# Nanobody variants against a type I restriction enzyme specificity protein

Target, from Mycoplasmatota: MDENKGEYPVYSSQTTNNGEIGKLNYYMFDGEYVTWTTDGYYAGTFYYRNEKFSATTHCGVLSVKRGQKLLPKFLYYYLTYDSVNLKNSIVGTIPLFTSEMVSSIKIPIPSIDTQNKIVKILDRFSELTEGTKNSLPKEIKLRKQQYEYYKNKLLDFPKQ

Starting nanobody (both chains numbered sequentially): QVQLVESGGGLAKPGGSLRLSCVATGTSVKGLTAGWYRQAPGKDRELVAEIYSGGGTLYADSVKGRFTISRDDAKNAVYLQMSDLKSEDTAVYYCNIAIMDDLGIIRIKRAYWGQGTRVTVSS

Here is the predicted structure of the unmutated complex.
Amino acid sequence: MDENKGEYPVYSSQTTNNGEIGKLNYYMFDGEYVTWTTDGYYAGTFYYRNEKFSATTHCGVLSVKRGQKLLPKFLYYYLTYDSVNLKNSIVGTIPLFTSEMVSSIKIPIPSIDTQNKIVKILDRFSELTEGTKNSLPKEIKLRKQQYEYYKNKLLDFPKQ
Amino acid sequence: QVQLVESGGGLAKPGGSLRLSCVATGTSVKGLTAGWYRQAPGKDRELVAEIYSGGGTLYADSVKGRFTISRDDAKNAVYLQMSDLKSEDTAVYYCNIAIMDDLGIIRIKRAYWGQGTRVTVSS
């Protein structure tokens, strides 16, 4: 996994090490992307990437085209939210989370101002969840409950 | 429509060599990520080798030094040269390519797979 030893990560289907299986002195992608694990026990795990990287076939990749009124970070949050709902509605395990499955997800596009507001709120709660790791177990539980409540409330758009 | 057709599999003895070919139609392989994966009976499909648009390559540790992936843009083909074959290399080998599809406001990486070509290494 290291013939082209370098500084740029290669992502695959693992969820350990932030999904990284190695590094190359080459990159396929440069910028804002959403990646996800297409197979394995944790298939459908989404990541926000803003970097130079490569991806194996076991790593899904999507991007928002330039000039579109859809924020990549908003999309990341929405896909993470929607993938949990999809997994919860399926009897049995999901062995694959293919690009066809992701492309079938109806993505809401509220105003840019609304998207920014949602991203700021969810980023803040995510930071607070990390910032309470030295706190009492009760406070950690409350912060995680807040995060999940607001994530669900902010991202539960009407389905058309 | 994108199609990939693998060929070159067959029966080999330990220490032998085979060259797998994957010919694409419906798209050019130039500038695309392409790879070879394999699946032995009862096991998950595993990465063997990938070649990236810039020419960089990635190999599984189990095949490093023995297998070489290459791409021929003129023939629209991807190859896997296998040398010093071992019984552990017995599997169905699949080639793939990855294309960034345009879905309006997003672009998404879609993988296309061939039907597979069987490699059997036995004495």

All structures and binding effects here are predictions, not measurements, and may be mistaken.

## Methionine in place of Thr57, phenylalanine in place of Leu58, glutamate in place of Asn96, arginine in place of Ile108

In CDR2, Thr57 hydrogen-bonds to target Glu3, while Leu58 makes only glancing contact. In CDR3, Asn96 bonds to target Thr57, and Ile108 packs against target Trp36, Leu62, Ser99 and Val102.

Computed binding goes down. Phe58 gains packing and Glu96 keeps its bond, but Met57 loses the Glu3 bond and Arg108 only grazes the target. A charge at that largely hydrophobic site is a plausible cost.

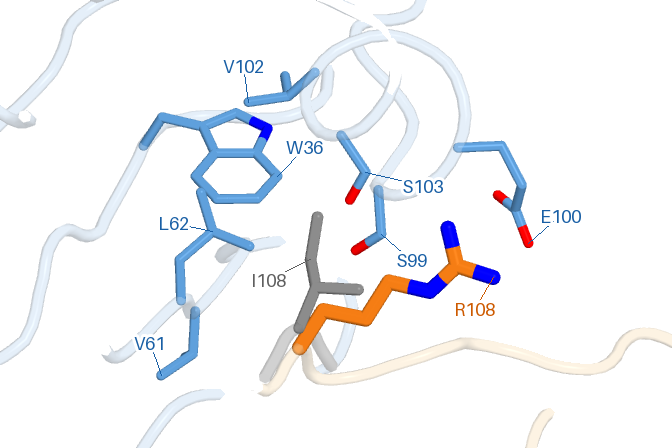
Arginine (orange) in place of Ile108 (gray), near target Trp36, Leu62 and Val102 (blue). Throughout, dashed lines are the polar contacts of just the one model drawn; the text follows the consensus of the predictions, so the two can differ.

## Glutamine in place of Tyr52, arginine in place of Ser53, alanine in place of Leu58, methionine in place of Ile106

Tyr52 in CDR2 rests on target Leu24, Tyr26 and Met28, Ser53 bonds to Tyr26, and Leu58 touches little. Ile106 in CDR3 lies against target Ser63 and Val64.

The calculation finds little difference, and the start remains the running best. The CDR2 contacts fade while Met106 also reaches target Leu62, Leu70 and Leu75, so losses and gains may cancel.

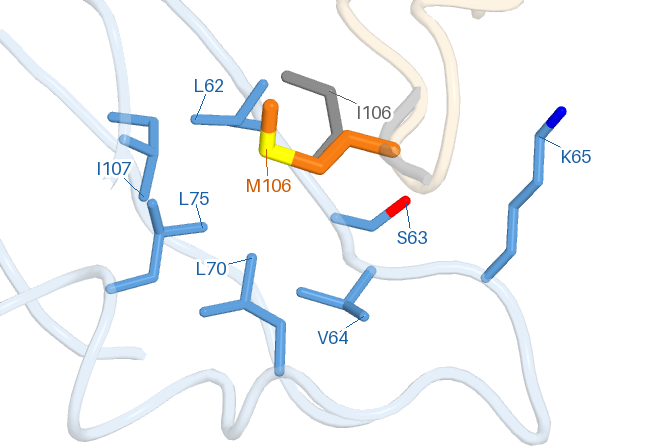
Methionine in place of Ile106, near target Leu62, Leu70 and Leu75.

## Leucine in place of Tyr59, threonine in place of Ile106

Tyr59 in CDR2 leans on target Glu3, and Ile106 on target Ser63 and Val64.

Computed binding holds about level, and neither swap is kept. Leu59 has no lasting contact, suggesting that the Glu3 packing matters little. Thr106, branched like isoleucine, keeps both neighbors and adds target Leu62.

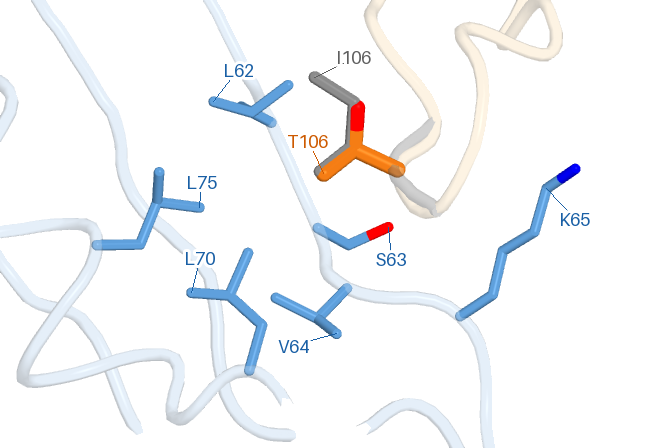
Threonine in place of Ile106, near target Leu62, Ser63 and Val64.

## Glutamine in place of Asp102, alanine in place of Ile108, threonine in place of Arg110, glycine in place of Ala111

All four lie in CDR3. Asp102 forms a salt bridge with target Lys65, Ile108 fills the site by target Trp36, and Arg110 and Ala111 only brush the surface.

This variant is far less likely to bind, by the model, which cannot place it reliably. Removing a charge pair and a hydrophobic anchor together could explain this.

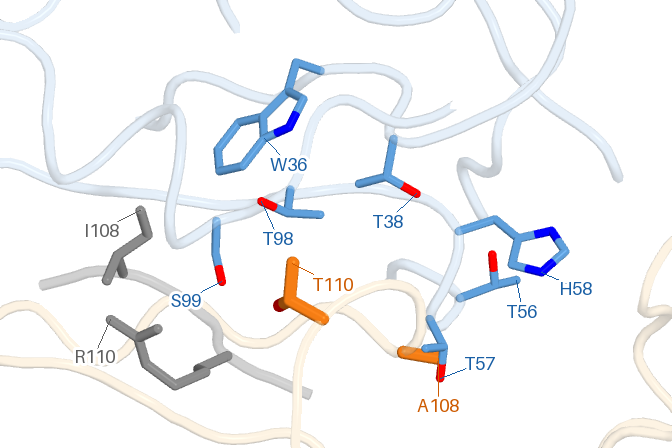
Alanine in place of Ile108 and threonine in place of Arg110, overlaid on the earlier pose near target Trp36 and Ser99.

## Serine in place of Glu50

Glu50 in CDR2 packs against target Thr56 and hydrogen-bonds to the backbone and side chain of target Thr57.

The swap is computed to be roughly neutral and is not kept. Ser50 falls out of contact, and framework Tyr37 loses its bond to the target Thr57 backbone. These bonds may barely repay the cost of shedding water.

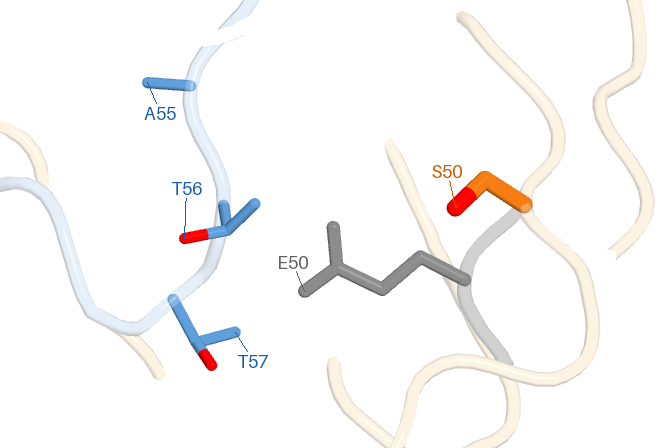
Serine in place of Glu50, near target Thr56 and Thr57.

## Phenylalanine in place of Tyr52, histidine in place of Arg110

Tyr52 covers target Leu24, Tyr26 and Met28, while Arg110 skims target Ser99, Glu100 and Ser103.

The calculation favors this pair, which becomes the running best. Phe52 adds packing on target Val10 and Ser54, and His110 packs and hydrogen-bonds with helical Ser99. A ring without a hydroxyl may suit the greasy patch, though either swap could supply the gain.

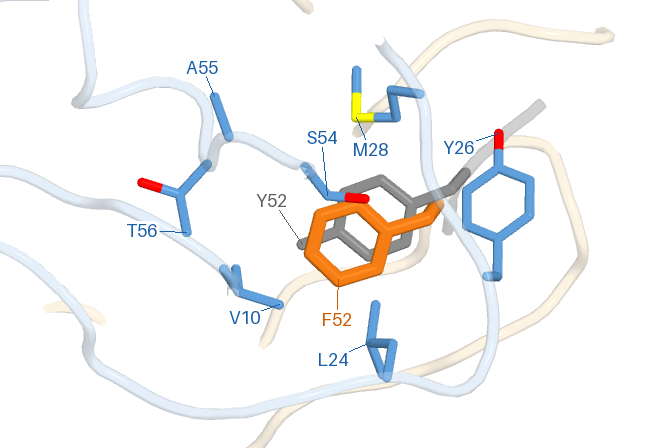
Phenylalanine in place of Tyr52, near target Val10, Leu24, Tyr26 and Met28.

## Serine in place of Thr33, alanine in place of Phe52, glycine in place of Tyr59, arginine in place of Ile97

Phe52 spans the patch around target Tyr26. Thr33 in CDR1, Tyr59 and Ile97 in CDR3 touch the target only lightly.

Computed binding falls sharply. Ser33 gains a bond to the target Ala55 backbone, but Ala52 merely grazes Leu24, Gly59 has no stable contact and Arg97 remains marginal. Uncovering the patch is probably part of the loss.

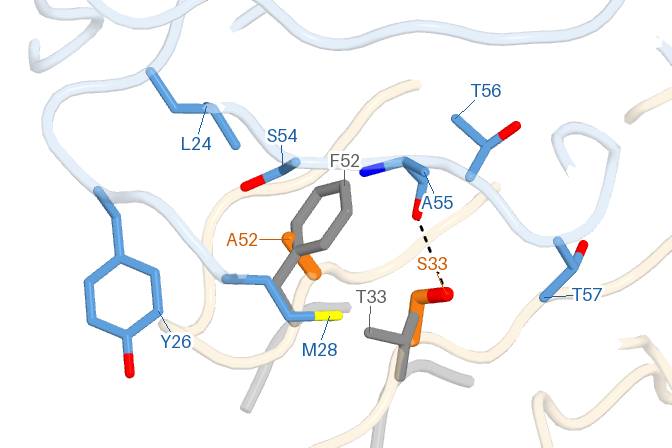
Alanine in place of Phe52 and serine in place of Thr33, near target Leu24, Tyr26 and Ala55.

## Aspartate in place of His110

His110 packs against target Ser99 and hydrogen-bonds to it.

This swap is computed to be unfavorable. Asp110 keeps both interactions, so lost contacts are not the explanation. Its negative charge may be repelled by nearby target Glu100.

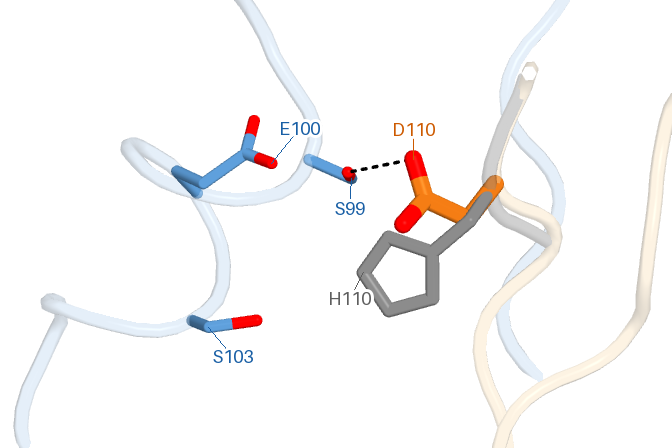
Aspartate in place of His110, near target Ser99 and Glu100.

## Threonine in place of Arg107

Arg107 in CDR3 pairs backbone to backbone with target Ser63, and its side chain lies against target Lys65.

The variant is more likely to bind, by the model, and becomes the running best. Thr107 keeps the pairing and adds no contacts. It may help by removing a positive charge beside Lys65, or because threonine favors an extended strand.

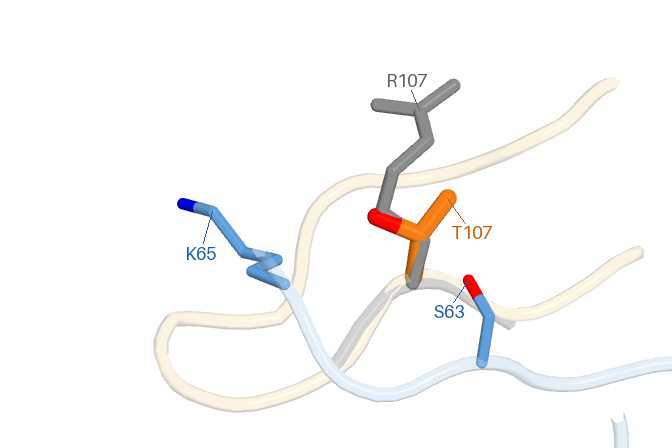
Threonine in place of Arg107, near target Ser63 and Lys65.

## Tryptophan in place of Glu50, valine in place of Phe52, tryptophan in place of Ser53, serine in place of Ala111

Glu50 bonds to target Thr57, and Phe52 covers the Tyr26 patch. Ser53 and Ala111 make only faint contact.

The calculation disfavors the set. Trp50 trades its bonds for packing on target Met28 and Ala55, Val52 reaches only Tyr26 and Met28, and Trp53 and Ser111 add nothing. Bulk nearby apparently cannot replace the ring at 52.

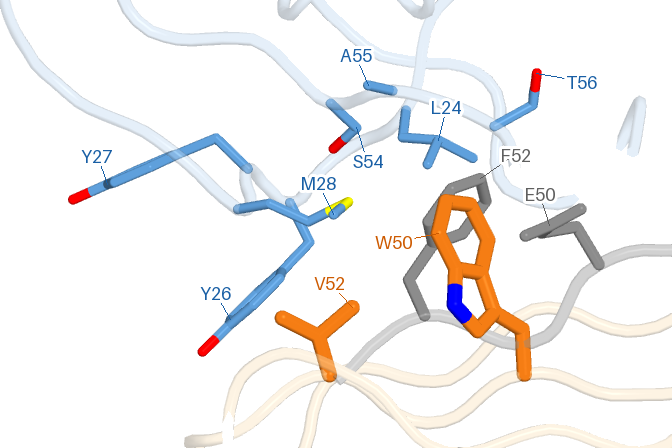
Valine in place of Phe52 and tryptophan in place of Glu50, near target Tyr26, Met28 and Ala55.

## Leucine in place of Phe52, valine in place of Asp102, valine in place of Leu103, isoleucine in place of Thr107

Phe52 packs broadly, Asp102 pairs with target Lys65, Leu103 in CDR3 grazes target Ser103, and Thr107 bonds to the target Ser63 backbone.

The combination is computed to be strongly unfavorable. Val103 and Ile107 gain some packing, but Leu52 loses target Val10, Ser54 and Thr56, and Val102 cannot form the salt bridge. Either loss could contribute.

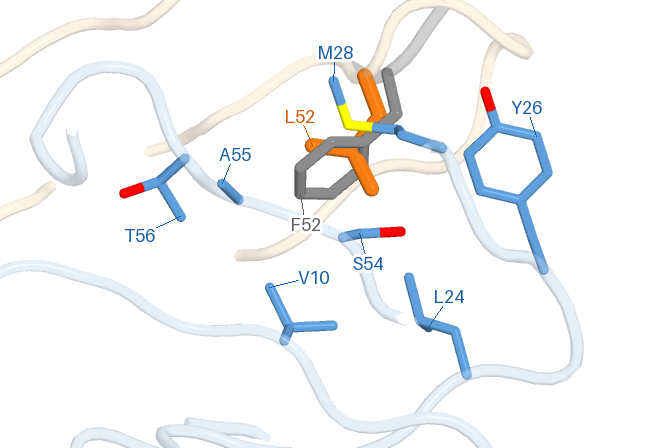
Leucine in place of Phe52, near target Leu24, Tyr26 and Met28.

## Asparagine in place of Ile105, asparagine in place of Ile106

Ile105 in CDR3 pairs with the target Lys65 backbone and packs on Gln68. Ile106 rests on target Ser63.

Computed binding drops. Asn105 keeps its contacts, and Asn106 packs on target Leu62 and bonds to the Ser63 backbone. Amides may be too polar beside target Leu70 and Leu75, or less suited to a strand.

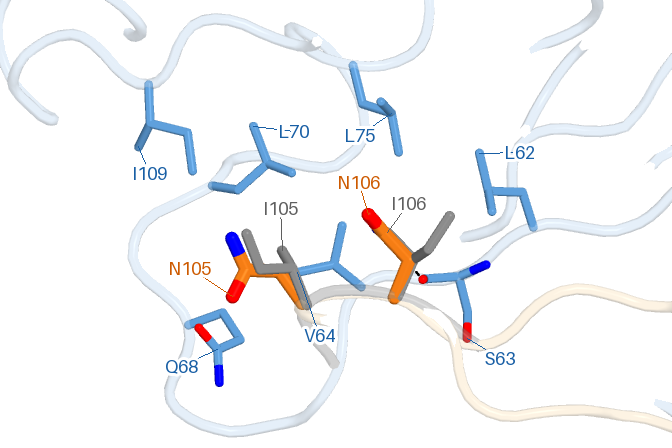
Asparagines in place of Ile105 and Ile106, near target Leu62, Ser63, Gln68 and Leu70.

## Asparagine in place of Gly54, phenylalanine in place of Thr107, arginine in place of Lys109, serine in place of Ala111

Gly54 in CDR2 and Ala111 hardly meet the target, and Thr107 pairs with target Ser63. Lys109 in CDR3 pairs with target Val61 and bonds to the backbones of Thr56 and Cys59.

By the model, this variant is less likely to bind. Yet Asn54 gains packing on target Tyr26 and Phe107 on Lys65, while Arg109 and Ser111 add hydrogen bonds. Binder Met100 leaves target Phe29, but the contacts offer no clear explanation.

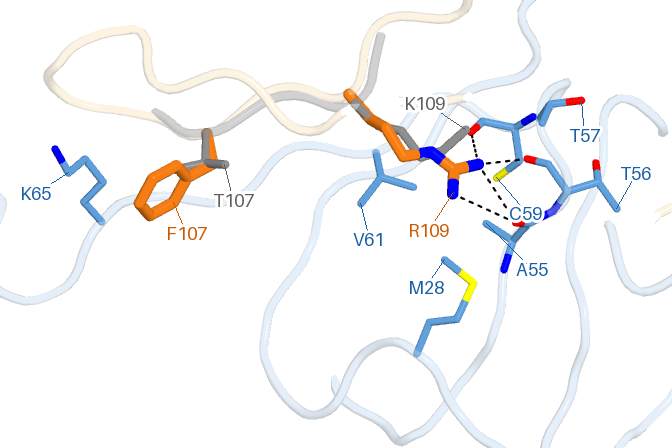
Arginine in place of Lys109 and phenylalanine in place of Thr107, near target Ala55, Val61 and Lys65.

## Proline in place of Thr33, valine in place of Gly56, glutamate in place of Leu103, methionine in place of Lys109

Thr33 and Leu103 skim the target, and Gly56 in CDR2 has no lasting contact. Lys109 packs on target Val61 and bonds to the backbones of Thr56 and Cys59.

Computed binding goes up, making this the running best. Pro33 packs on target Met28, Val56 on Leu24 and Tyr26, and Glu103 stays peripheral. Met109 gives up the side-chain bonds but keeps Val61 and adds Met28 and Phe29. Fuller hydrophobic coverage probably helps, though no swap is isolated.

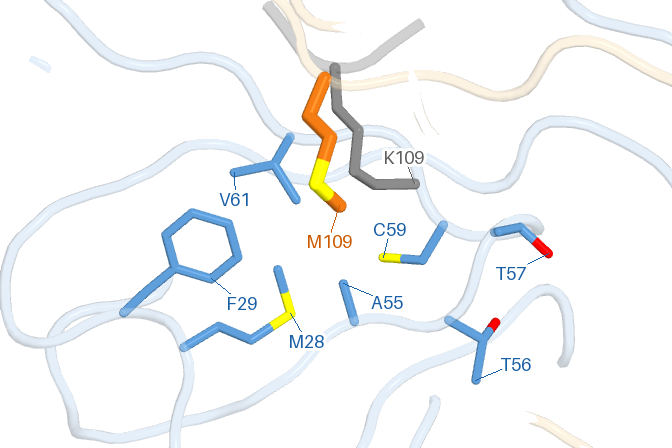
Methionine in place of Lys109, near target Met28, Phe29 and Val61.

## Threonine in place of Pro33, serine in place of Ala34, threonine in place of Val56, threonine in place of Ala111

Pro33 meets target Met28, and Val56 meets Leu24 and Tyr26. Ala34 in CDR1 brushes target Thr57, on which Ala111 packs.

The calculation has no clear preference, so the running best stands. Thr56 preserves valine's contacts, probably through similar shape. The other three positions loosen, perhaps offset by new hydrogen bonds from binder Tyr37.

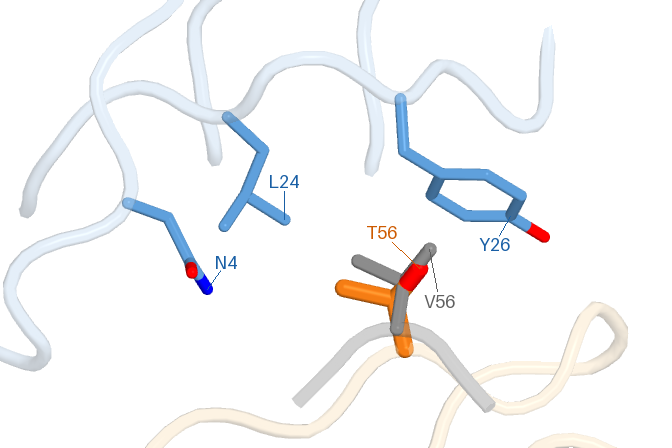
Threonine in place of Val56, near target Leu24 and Tyr26.

## Tyrosine in place of Leu58, serine in place of Asn96, tyrosine in place of Gly104, threonine in place of His110

Leu58 packs on target Ile21, and Asn96 bonds to target His58. Gly104 in CDR3 bonds through its backbone to target Lys65, and His110 bonds to target Ser99.

The variant is disfavored by the calculation. Tyr58 adds packing and a bond to the Ile21 backbone, and Ser96 bonds to target Thr57 instead. Tyr104 and Thr110 lose their bonds, which may outweigh those gains.

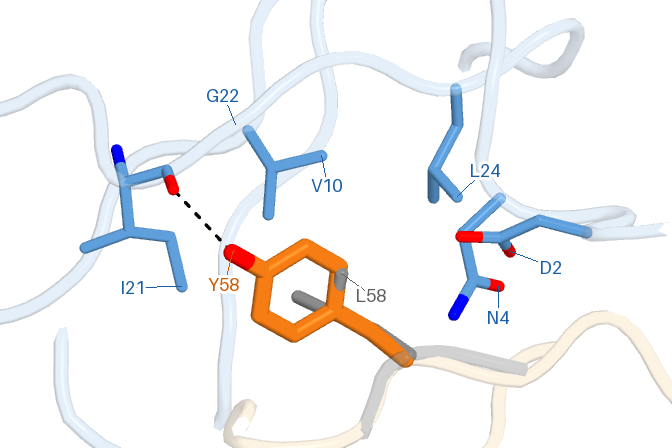
Tyrosine in place of Leu58, near target Asn4, Ile21 and Gly22.

## Alanine in place of Ser53

Ser53 packs against target Tyr26 and bonds to it through its own backbone.

Computed binding is essentially unchanged, and serine stays. Ala53 keeps the packing without the bond, which therefore seems dispensable.

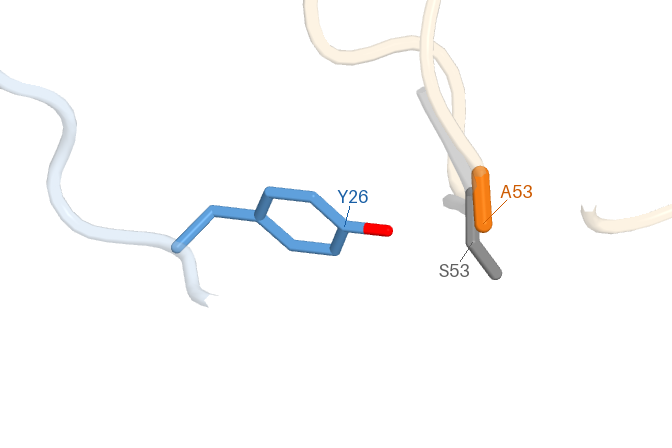
Alanine in place of Ser53, near target Tyr26.

## Tyrosine in place of Phe52, methionine in place of Ala98, phenylalanine in place of Ile106, proline in place of Thr107

Phe52 sits on the Tyr26 patch, and Ala98 in CDR3 grazes target Thr57. Ile106 and Thr107 run along target Ser63 to Lys65.

These swaps are computed to be unfavorable. Tyr52 bonds to the target Ala55 backbone, and the other three gain packing, but binder Asp102 loses its salt bridge. Bulky Phe106 or rigid Pro107 may distort the loop.

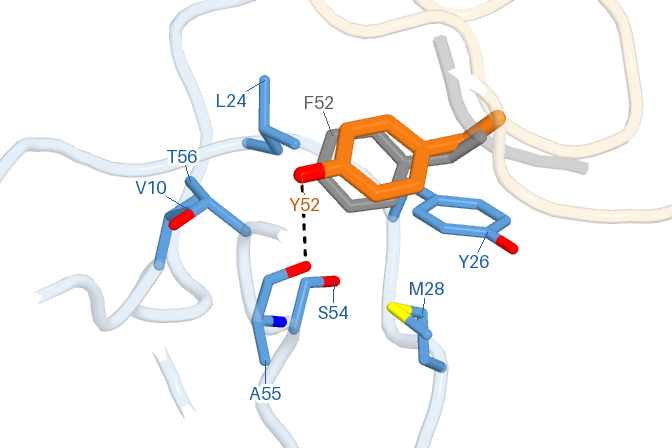
Tyrosine in place of Phe52, near target Tyr26, Met28 and Ala55.

## What this target wants from a binder

The best design overall carries Pro33, Phe52, Val56, Glu103, Thr107, Met109 and His110. It has a confidently modelled interface and is far more likely to bind than the start, by the model.

Final sequence: QVQLVESGGGLAKPGGSLRLSCVATGTSVKGLPAGWYRQAPGKDRELVAEIFSGGVTLYADSVKGRFTISRDDAKNAVYLQMSDLKSEDTAVYYCNIAIMDDEGIITIMHAYWGQGTRVTVSS

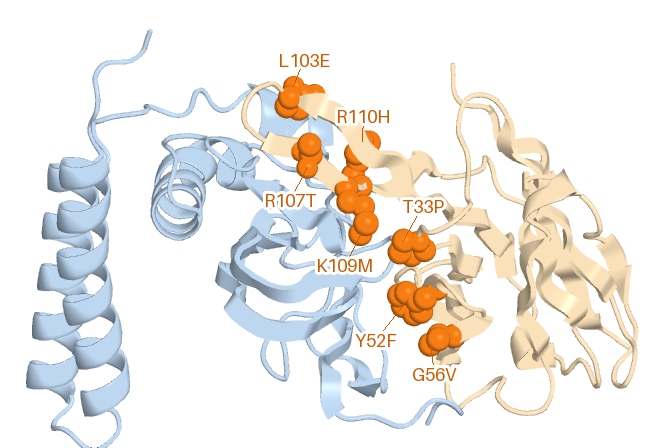
The final complex, with the target pale blue, the binder pale orange and the changed side chains as orange spheres.

The predictions favor a CDR3 whose positions 105, 107 and 109 pair with the backbone of target Lys65, Ser63 and Val61. Threonine beats arginine at 107, and histidine beats aspartate at 110. Evidence from combined swaps supports Asp102 for the Lys65 salt bridge, Ile108 against target Trp36 and Leu62, and Met109 against target Met28 and Phe29.

They also favor covering target Leu24, Tyr26 and Met28 with phenylalanine at 52, supported by Pro33 and valine or threonine at 56. Serine at 50 and alanine at 53 are tolerated.

The predictions argue against negative charge at 110 and paired asparagines at 105 and 106. Less certainly, they disfavor aliphatic residues at 52, arginine or alanine at 108, and losing the charge at 102. Extra hydrogen bonds alone are an unreliable guide to computed binding.